# Problems in Nanobody Design Against a DUF2185 Domain-Containing Protein

The target is a DUF2185 domain-containing protein from Bacteria.

Target sequence: MEENKLIPFTDAPDTAVITCCHVTDDGAPVLYVSHDEDDGMWQFLCGGEHSEDEARIVSLRYIYELDHSVGLLKDMPCGSYAERESPAEEWIVNG

Starting nanobody, numbered sequentially along the chain: DVQLQASGGGSVQAGGSLRLSCVASQNLSKLLYLGWYRQVPGSQRERVALIAYDDTLLAGSVEGRFTISRDNAKNSIYLQMNNLKPEDSAVYYCRAQNRRYYWGQGTQVTVSS

Every structure and every change in binding described here is computed, by a model that scores predicted interfaces; nothing was measured.

## 1. S29T, K30R and L57K

Problem: The starting design is the current lead. In CDR1, binder S29 forms a backbone-to-backbone hydrogen bond with target E52, and K30 lies just within reach of target H50. In CDR2, L57 packs against target A16. What happens if step 1 makes the mutations S29T, K30R and L57K together?

Solution: The triple mutant is predicted to bind much worse, and the current lead stays. The model finds no placement it trusts, so there are no new contacts to read. One likely factor is L57K, which puts a charge where a greasy side chain met alanine, but the three mutations are not separated.

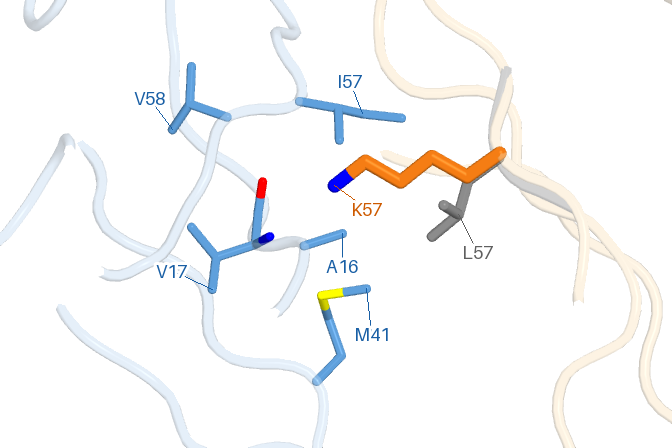
Close-up of L57K, laid onto the earlier design's pose, with the old side chain gray, the new one orange and target residues, including A16, M41 and I57, blue. The close-ups each come from a single predicted structure, whose polar contacts are dashed; only those that persist from model to model count as bonds in the text.

## 2. Y33S and Y53N

Problem: Two tyrosines of the current lead shrink at once. Y33, in CDR1, packs on target I18 and hydrogen-bonds to target D36. Y53, in CDR2, packs on target E52, D53 and R56. Can the binder do with Y33S and Y53N instead?

Solution: Predicted binding is about the same, so the current lead is kept. S33 makes only slight contact with I18, while N53 packs on D53 and A55. Perhaps the smaller polar side chains keep enough contact to offset what the tyrosines gave, though the pair cannot show what each mutation does alone.

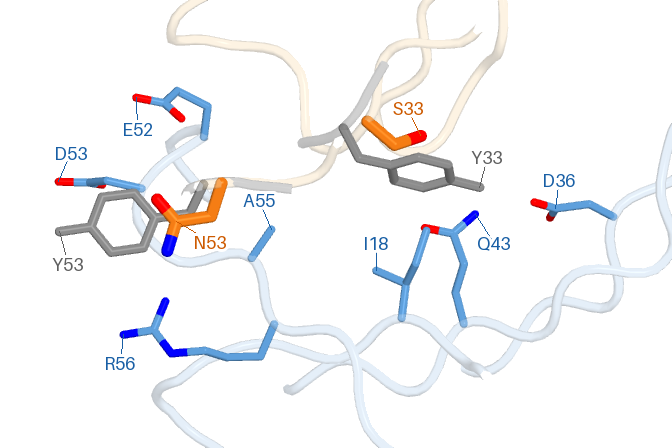
Close-up of Y33S and Y53N with target residues including I18, D36, D53 and A55.

## 3. Y33D

Problem: Step 3 returns to Y33 in the current lead, which still packs on target I18 and hydrogen-bonds to target D36. This time the mutation is Y33D alone, swapping an aromatic ring for a small, negatively charged side chain. How does this spot take a negative charge?

Solution: Y33D is predicted to bind worse, and the lead does not change. The model no longer gives a clear pose, so D33 has no reliable contacts. The likely reason is charge: an aspartate here would sit near the target's own D36, and like charges repel.

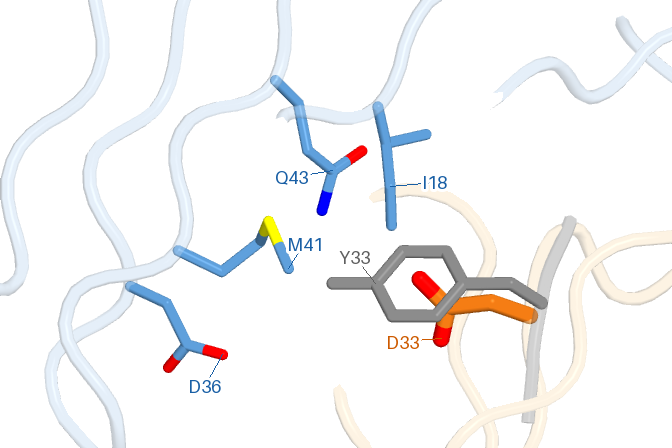
Close-up of Y33D with target residues I18, D36, M41 and Q43.

## 4. S29N and R95Y

Problem: In the current lead, S29 bonds through its backbone to the backbone of target E52. R95, in CDR3, forms a salt bridge with target D39. Step 4 combines S29N with R95Y, so the positive charge gives way to an aromatic ring. Can a ring stand in for the arginine?

Solution: This pair is predicted to bind much worse, leaving the lead in place. Neither N29 nor Y95 has a contact that can be trusted, because the predicted pose is lost. Losing the positive charge beside an acidic target residue is a plausible cause, but S29N changed too.

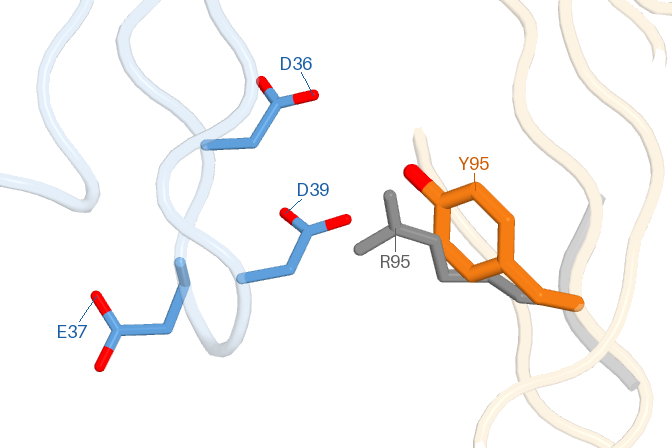
Close-up of R95Y, laid onto the earlier design's pose, with target residues D36, E37 and D39.

## 5. R95N

Problem: Now R95 of the current lead, still paired with target D39 in a salt bridge, is changed by itself. The mutation R95N keeps a polar side chain but makes it shorter and neutral. Is polarity enough here?

Solution: It appears not to be: R95N alone is predicted to bind much worse, and the current lead stands. The model cannot settle on a pose, so N95 shows no dependable contacts. Asparagine can hydrogen-bond but cannot form a salt bridge, which suggests that the positive charge matters at this position.

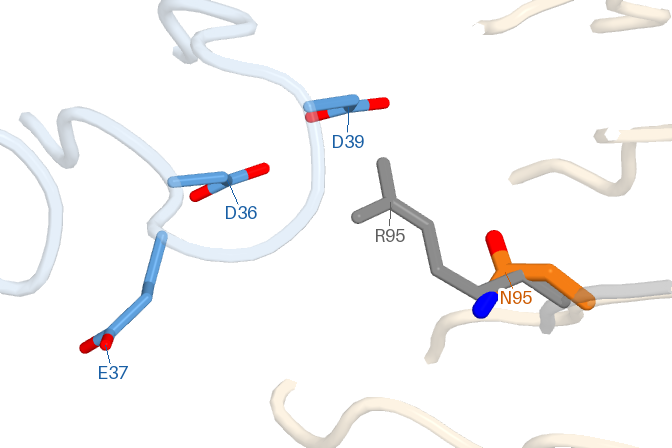
Close-up of R95N with target residues D36, E37 and D39.

## 6. T56V

Problem: T56, in CDR2 of the current lead, only grazes target I57. The mutation T56V trades its hydroxyl for a methyl group, making the side chain greasier at almost the same size. Does that help next to an isoleucine?

Solution: No real change is predicted in binding, and the lead is kept. V56 grazes I57 just as T56 did. With so little contact on either side of the swap, the position probably has little to say about binding.

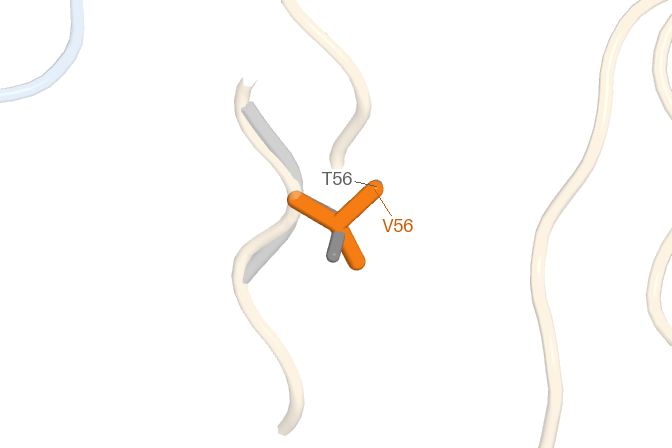
Close-up of T56V, where no target residue is close enough to be drawn.

## 7. L50S, Y53G and L57M

Problem: Three CDR2 residues of the current lead change together. L50 lightly touches target I18 and M41, Y53 packs on target E52, D53 and R56, and L57 packs on target A16. The mutations are L50S, Y53G and L57M. How much side chain can this loop give up?

Solution: The trio is predicted to bind much worse, so the lead remains. No confident placement survives, and the new residues' contacts are unknown. L50S and Y53G both remove bulk that touched the target, which may be the reason, but the step does not say which mutation matters most.

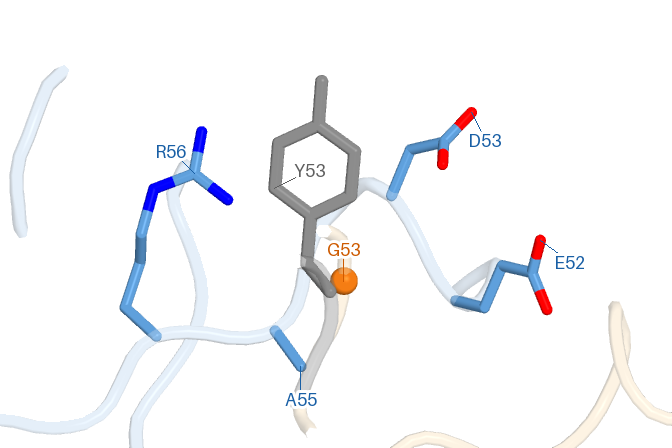
Close-up of Y53G with target residues E52, D53, A55 and R56.

## 8. L31F, L32M and D55T

Problem: In CDR1 of the current lead, L31 only brushes target S51 and E52, while L32 packs on target I18, L45, H50 and A55. In CDR2, D55 packs on target I57 and hydrogen-bonds to its backbone. Step 8 makes the mutations L31F, L32M and D55T. What does this exchange bring?

Solution: The triple mutant is predicted to bind better and becomes the current lead. F31 gains a backbone-to-backbone hydrogen bond with E52. M32 packs on C20, L45, H50 and A55, and T55 keeps its packing on I57 without the hydrogen bond. Elsewhere, L57 now packs on I57, and the side chain of N98 bonds to the backbone of H50. These added contacts may outweigh the lost one, but credit belongs to the three together.

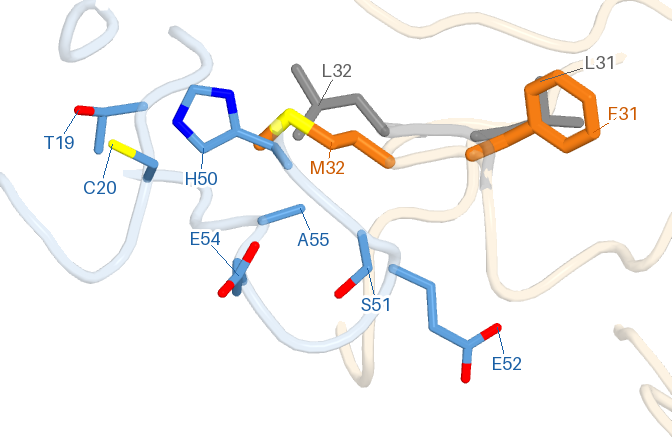
Close-up of L31F and L32M with target residues including C20, H50, E52 and A55.

## 9. T55F, L57F and N98L

Problem: In the new lead, T55 and L57 both pack on target I57, and the side chain of N98, in CDR3, hydrogen-bonds to the backbone of target H50. Would larger, greasier side chains at all three places, T55F, L57F and N98L, grip more?

Solution: The combination is predicted to bind much worse; the lead from step 8 carries on. The model reports no trustworthy pose. Two bulky rings may crowd the area around I57, and leucine cannot replace asparagine's hydrogen bond, but the mutations are not told apart.

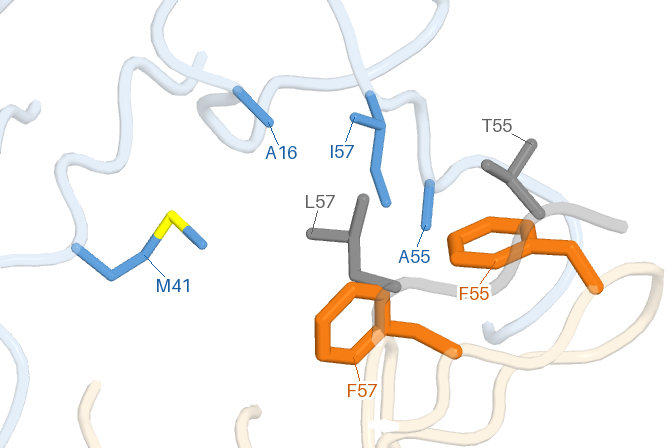
Close-up of T55F and L57F with target residues A16, M41, A55 and I57.

## 10. R95N and R99G

Problem: Two CDR3 arginines of the current lead are replaced. R95 forms salt bridges with target D38 and D39; R99 packs on target Y32 and forms a salt bridge with target E83. What is left after R95N and R99G?

Solution: The double mutant is predicted to bind much worse, and the lead is unchanged. Its pose is too uncertain to give contacts. Removing two positive charges that faced acidic target residues is the likely reason. R95N was already harmful alone in the starting design, so the share due to R99G stays open.

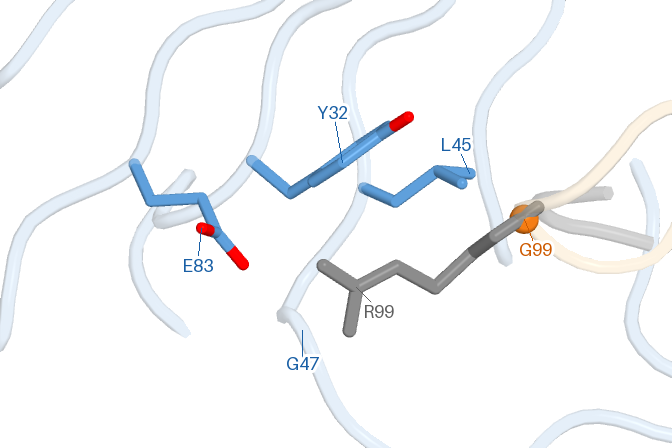
Close-up of R99G with target residues Y32, L45, G47 and E83.

## 11. N98R

Problem: N98 of the current lead uses its side chain to hydrogen-bond to the backbone of target H50. The mutation N98R, made alone, brings in a longer, positively charged side chain. Is another arginine in CDR3 useful?

Solution: Not at this place: N98R is predicted to bind much worse, and the current lead holds. No dependable position is found for R98. Its size is the simplest suspect, since a long side chain may not fit where asparagine did.

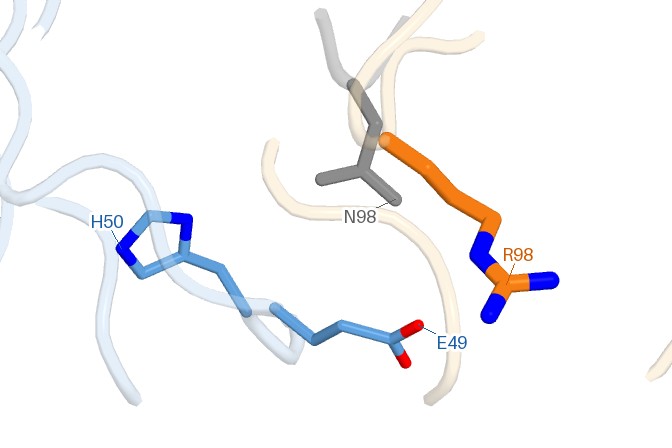
Close-up of N98R with target residues E49 and H50.

## 12. Y33S

Problem: In the current lead, Y33 packs on target I18 and Q43. Step 12 tries Y33S without any partner mutation. What does the interface do when this ring is replaced by a small hydroxyl side chain?

Solution: Y33S is predicted to bind better here and becomes the current lead. S33 has only slight contact with I18. Y53 now also packs on A55, while Q97 loses a hydrogen bond to D36. The contacts do not clearly explain the gain; a small, neutral side chain simply seems to suit this spot.

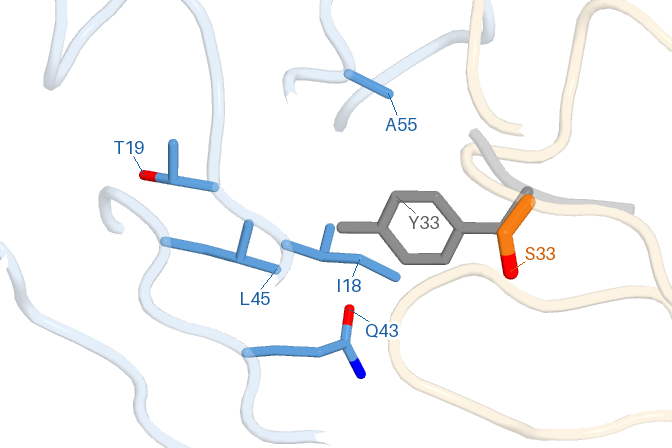
Close-up of Y33S with target residues including I18, Q43, L45 and A55.

## 13. Q97L and Y101F

Problem: In CDR3 of the current lead, Q97 lightly touches target I18 and Q43, and Y101 packs on target D36. The mutations Q97L and Y101F make both side chains less polar. Does the interface want more grease here?

Solution: The pair is predicted to bind about as well as before, so the lead stays. L97 packs on Q43, F101 still packs on D36, and W103 gains a hydrogen bond to D38. Against that, F31 loses its backbone bond with E52, Y53 its packing on A55, and R95 its salt bridge with D36. Gains and losses may roughly cancel.

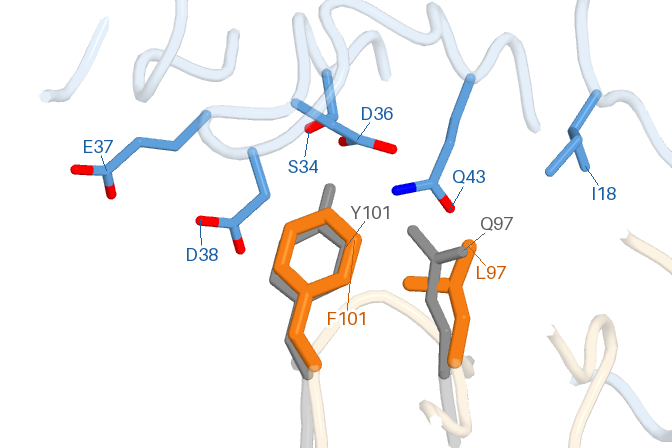
Close-up of Q97L and Y101F with target residues including I18, D36, D38 and Q43.

## 14. Q97N and Y101P

Problem: The same two residues of the current lead change again: Q97, lightly touching target I18 and Q43, and Y101, packed on target D36. Now the mutations are Q97N, which shortens a polar side chain, and Y101P, which swaps a ring for a compact, rigid residue. How does this pair fare?

Solution: It is predicted to bind better and becomes the current lead. N97 slightly touches D36 and Q43, and P101 slightly touches D38. The backbone of N98 gains a hydrogen bond to Q43, while F31 loses its backbone bond with E52. Proline's rigidity may help the loop hold its shape, though neither mutation was tested alone.

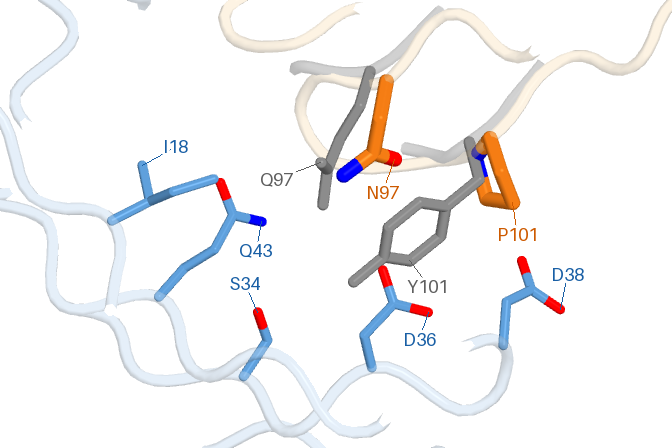
Close-up of Q97N and Y101P with target residues including I18, D36, D38 and Q43.

## 15. A52S, N97S and R99G

Problem: In the current lead, A52 packs on target I57, N97 lightly touches target D36 and Q43, and R99 packs on target Y32 and forms a salt bridge with target E83. Step 15 makes the mutations A52S, N97S and R99G. Can three small residues serve?

Solution: This variant is predicted to bind much worse, and the lead stays. The pose is no longer clear, so no new contacts can be named. R99G takes away the largest set of contacts and a charge facing E83, which makes it a likely contributor, but not a proven one.

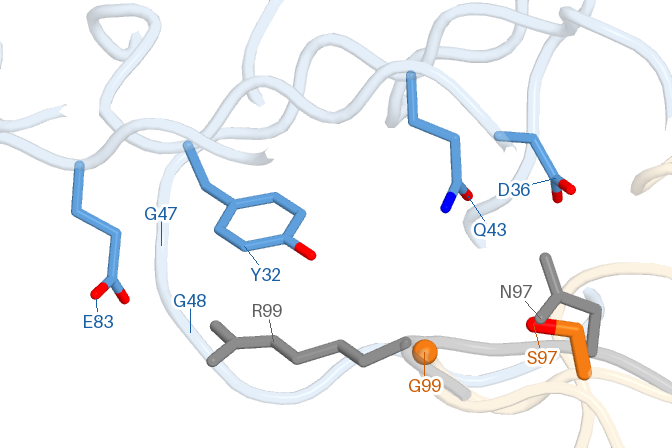
Close-up of R99G and N97S, laid onto the earlier design's pose, with target residues including Y32, D36, Q43 and E83.

## 16. N98S

Problem: N98 of the current lead now has two hydrogen bonds: its backbone bonds to target Q43, and its side chain to the backbone of target H50. The mutation N98S shortens the side chain but keeps it polar. Is the second bond worth its place?

Solution: N98S is predicted to bind better and becomes the current lead. S98 keeps the backbone bond to Q43 and loses the one to H50. The contacts alone do not explain the gain; a smaller side chain may just fit more easily.

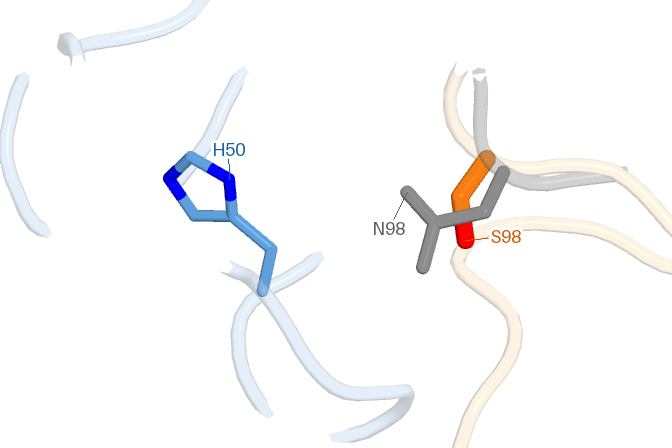
Close-up of N98S with target residue H50.

## The final design

The lead after step 16 is the best design overall, and is predicted to bind much better than the start. It carries L31F, L32M, Y33S, D55T, Q97N, N98S and Y101P.

Final nanobody sequence: DVQLQASGGGSVQAGGSLRLSCVASQNLSKFMSLGWYRQVPGSQRERVALIAYDTTLLAGSVEGRFTISRDNAKNSIYLQMNNLKPEDSAVYYCRANSRRPYWGQGTQVTVSS

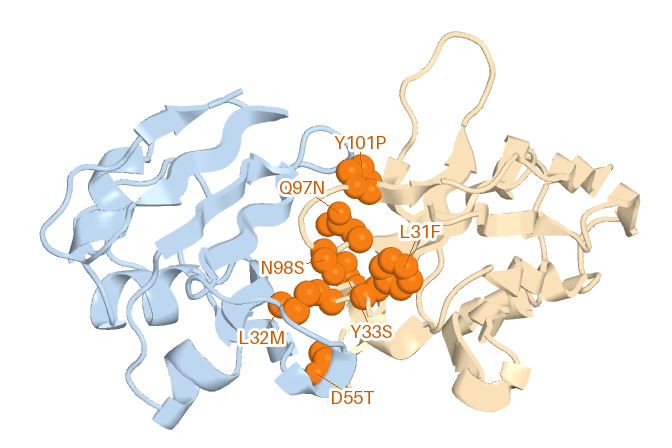
The whole final complex, with the target pale blue, the binder pale orange and the side chains that differ from the start shown as orange spheres.

## What this target wants from a binder

The predictions favor positive charge facing the target's acidic residues. R95, near D36, D38 and D39, has the clearest support, since R95N fails alone. R99, between Y32 and E83, probably matters too, but was only changed alongside others. Framework R47 and R70 pair with D39 and E52 in the final model and were never varied.

Around A16, A55 and I57, the predictions favor modest, mostly greasy side chains: M32, A52, T55 and L57. Lysine, methionine and phenylalanine at 57 all appeared in failed combinations, so leucine is the safe choice rather than a proven need. Y53 adds packing near D53, A55 and R56; glycine there failed only in company.

Position 33 favors a small, neutral serine and disfavors aspartate. Position 98 favors serine over asparagine, and arginine there is best avoided. Asparagine at 97 with proline at 101 is favored as a pair.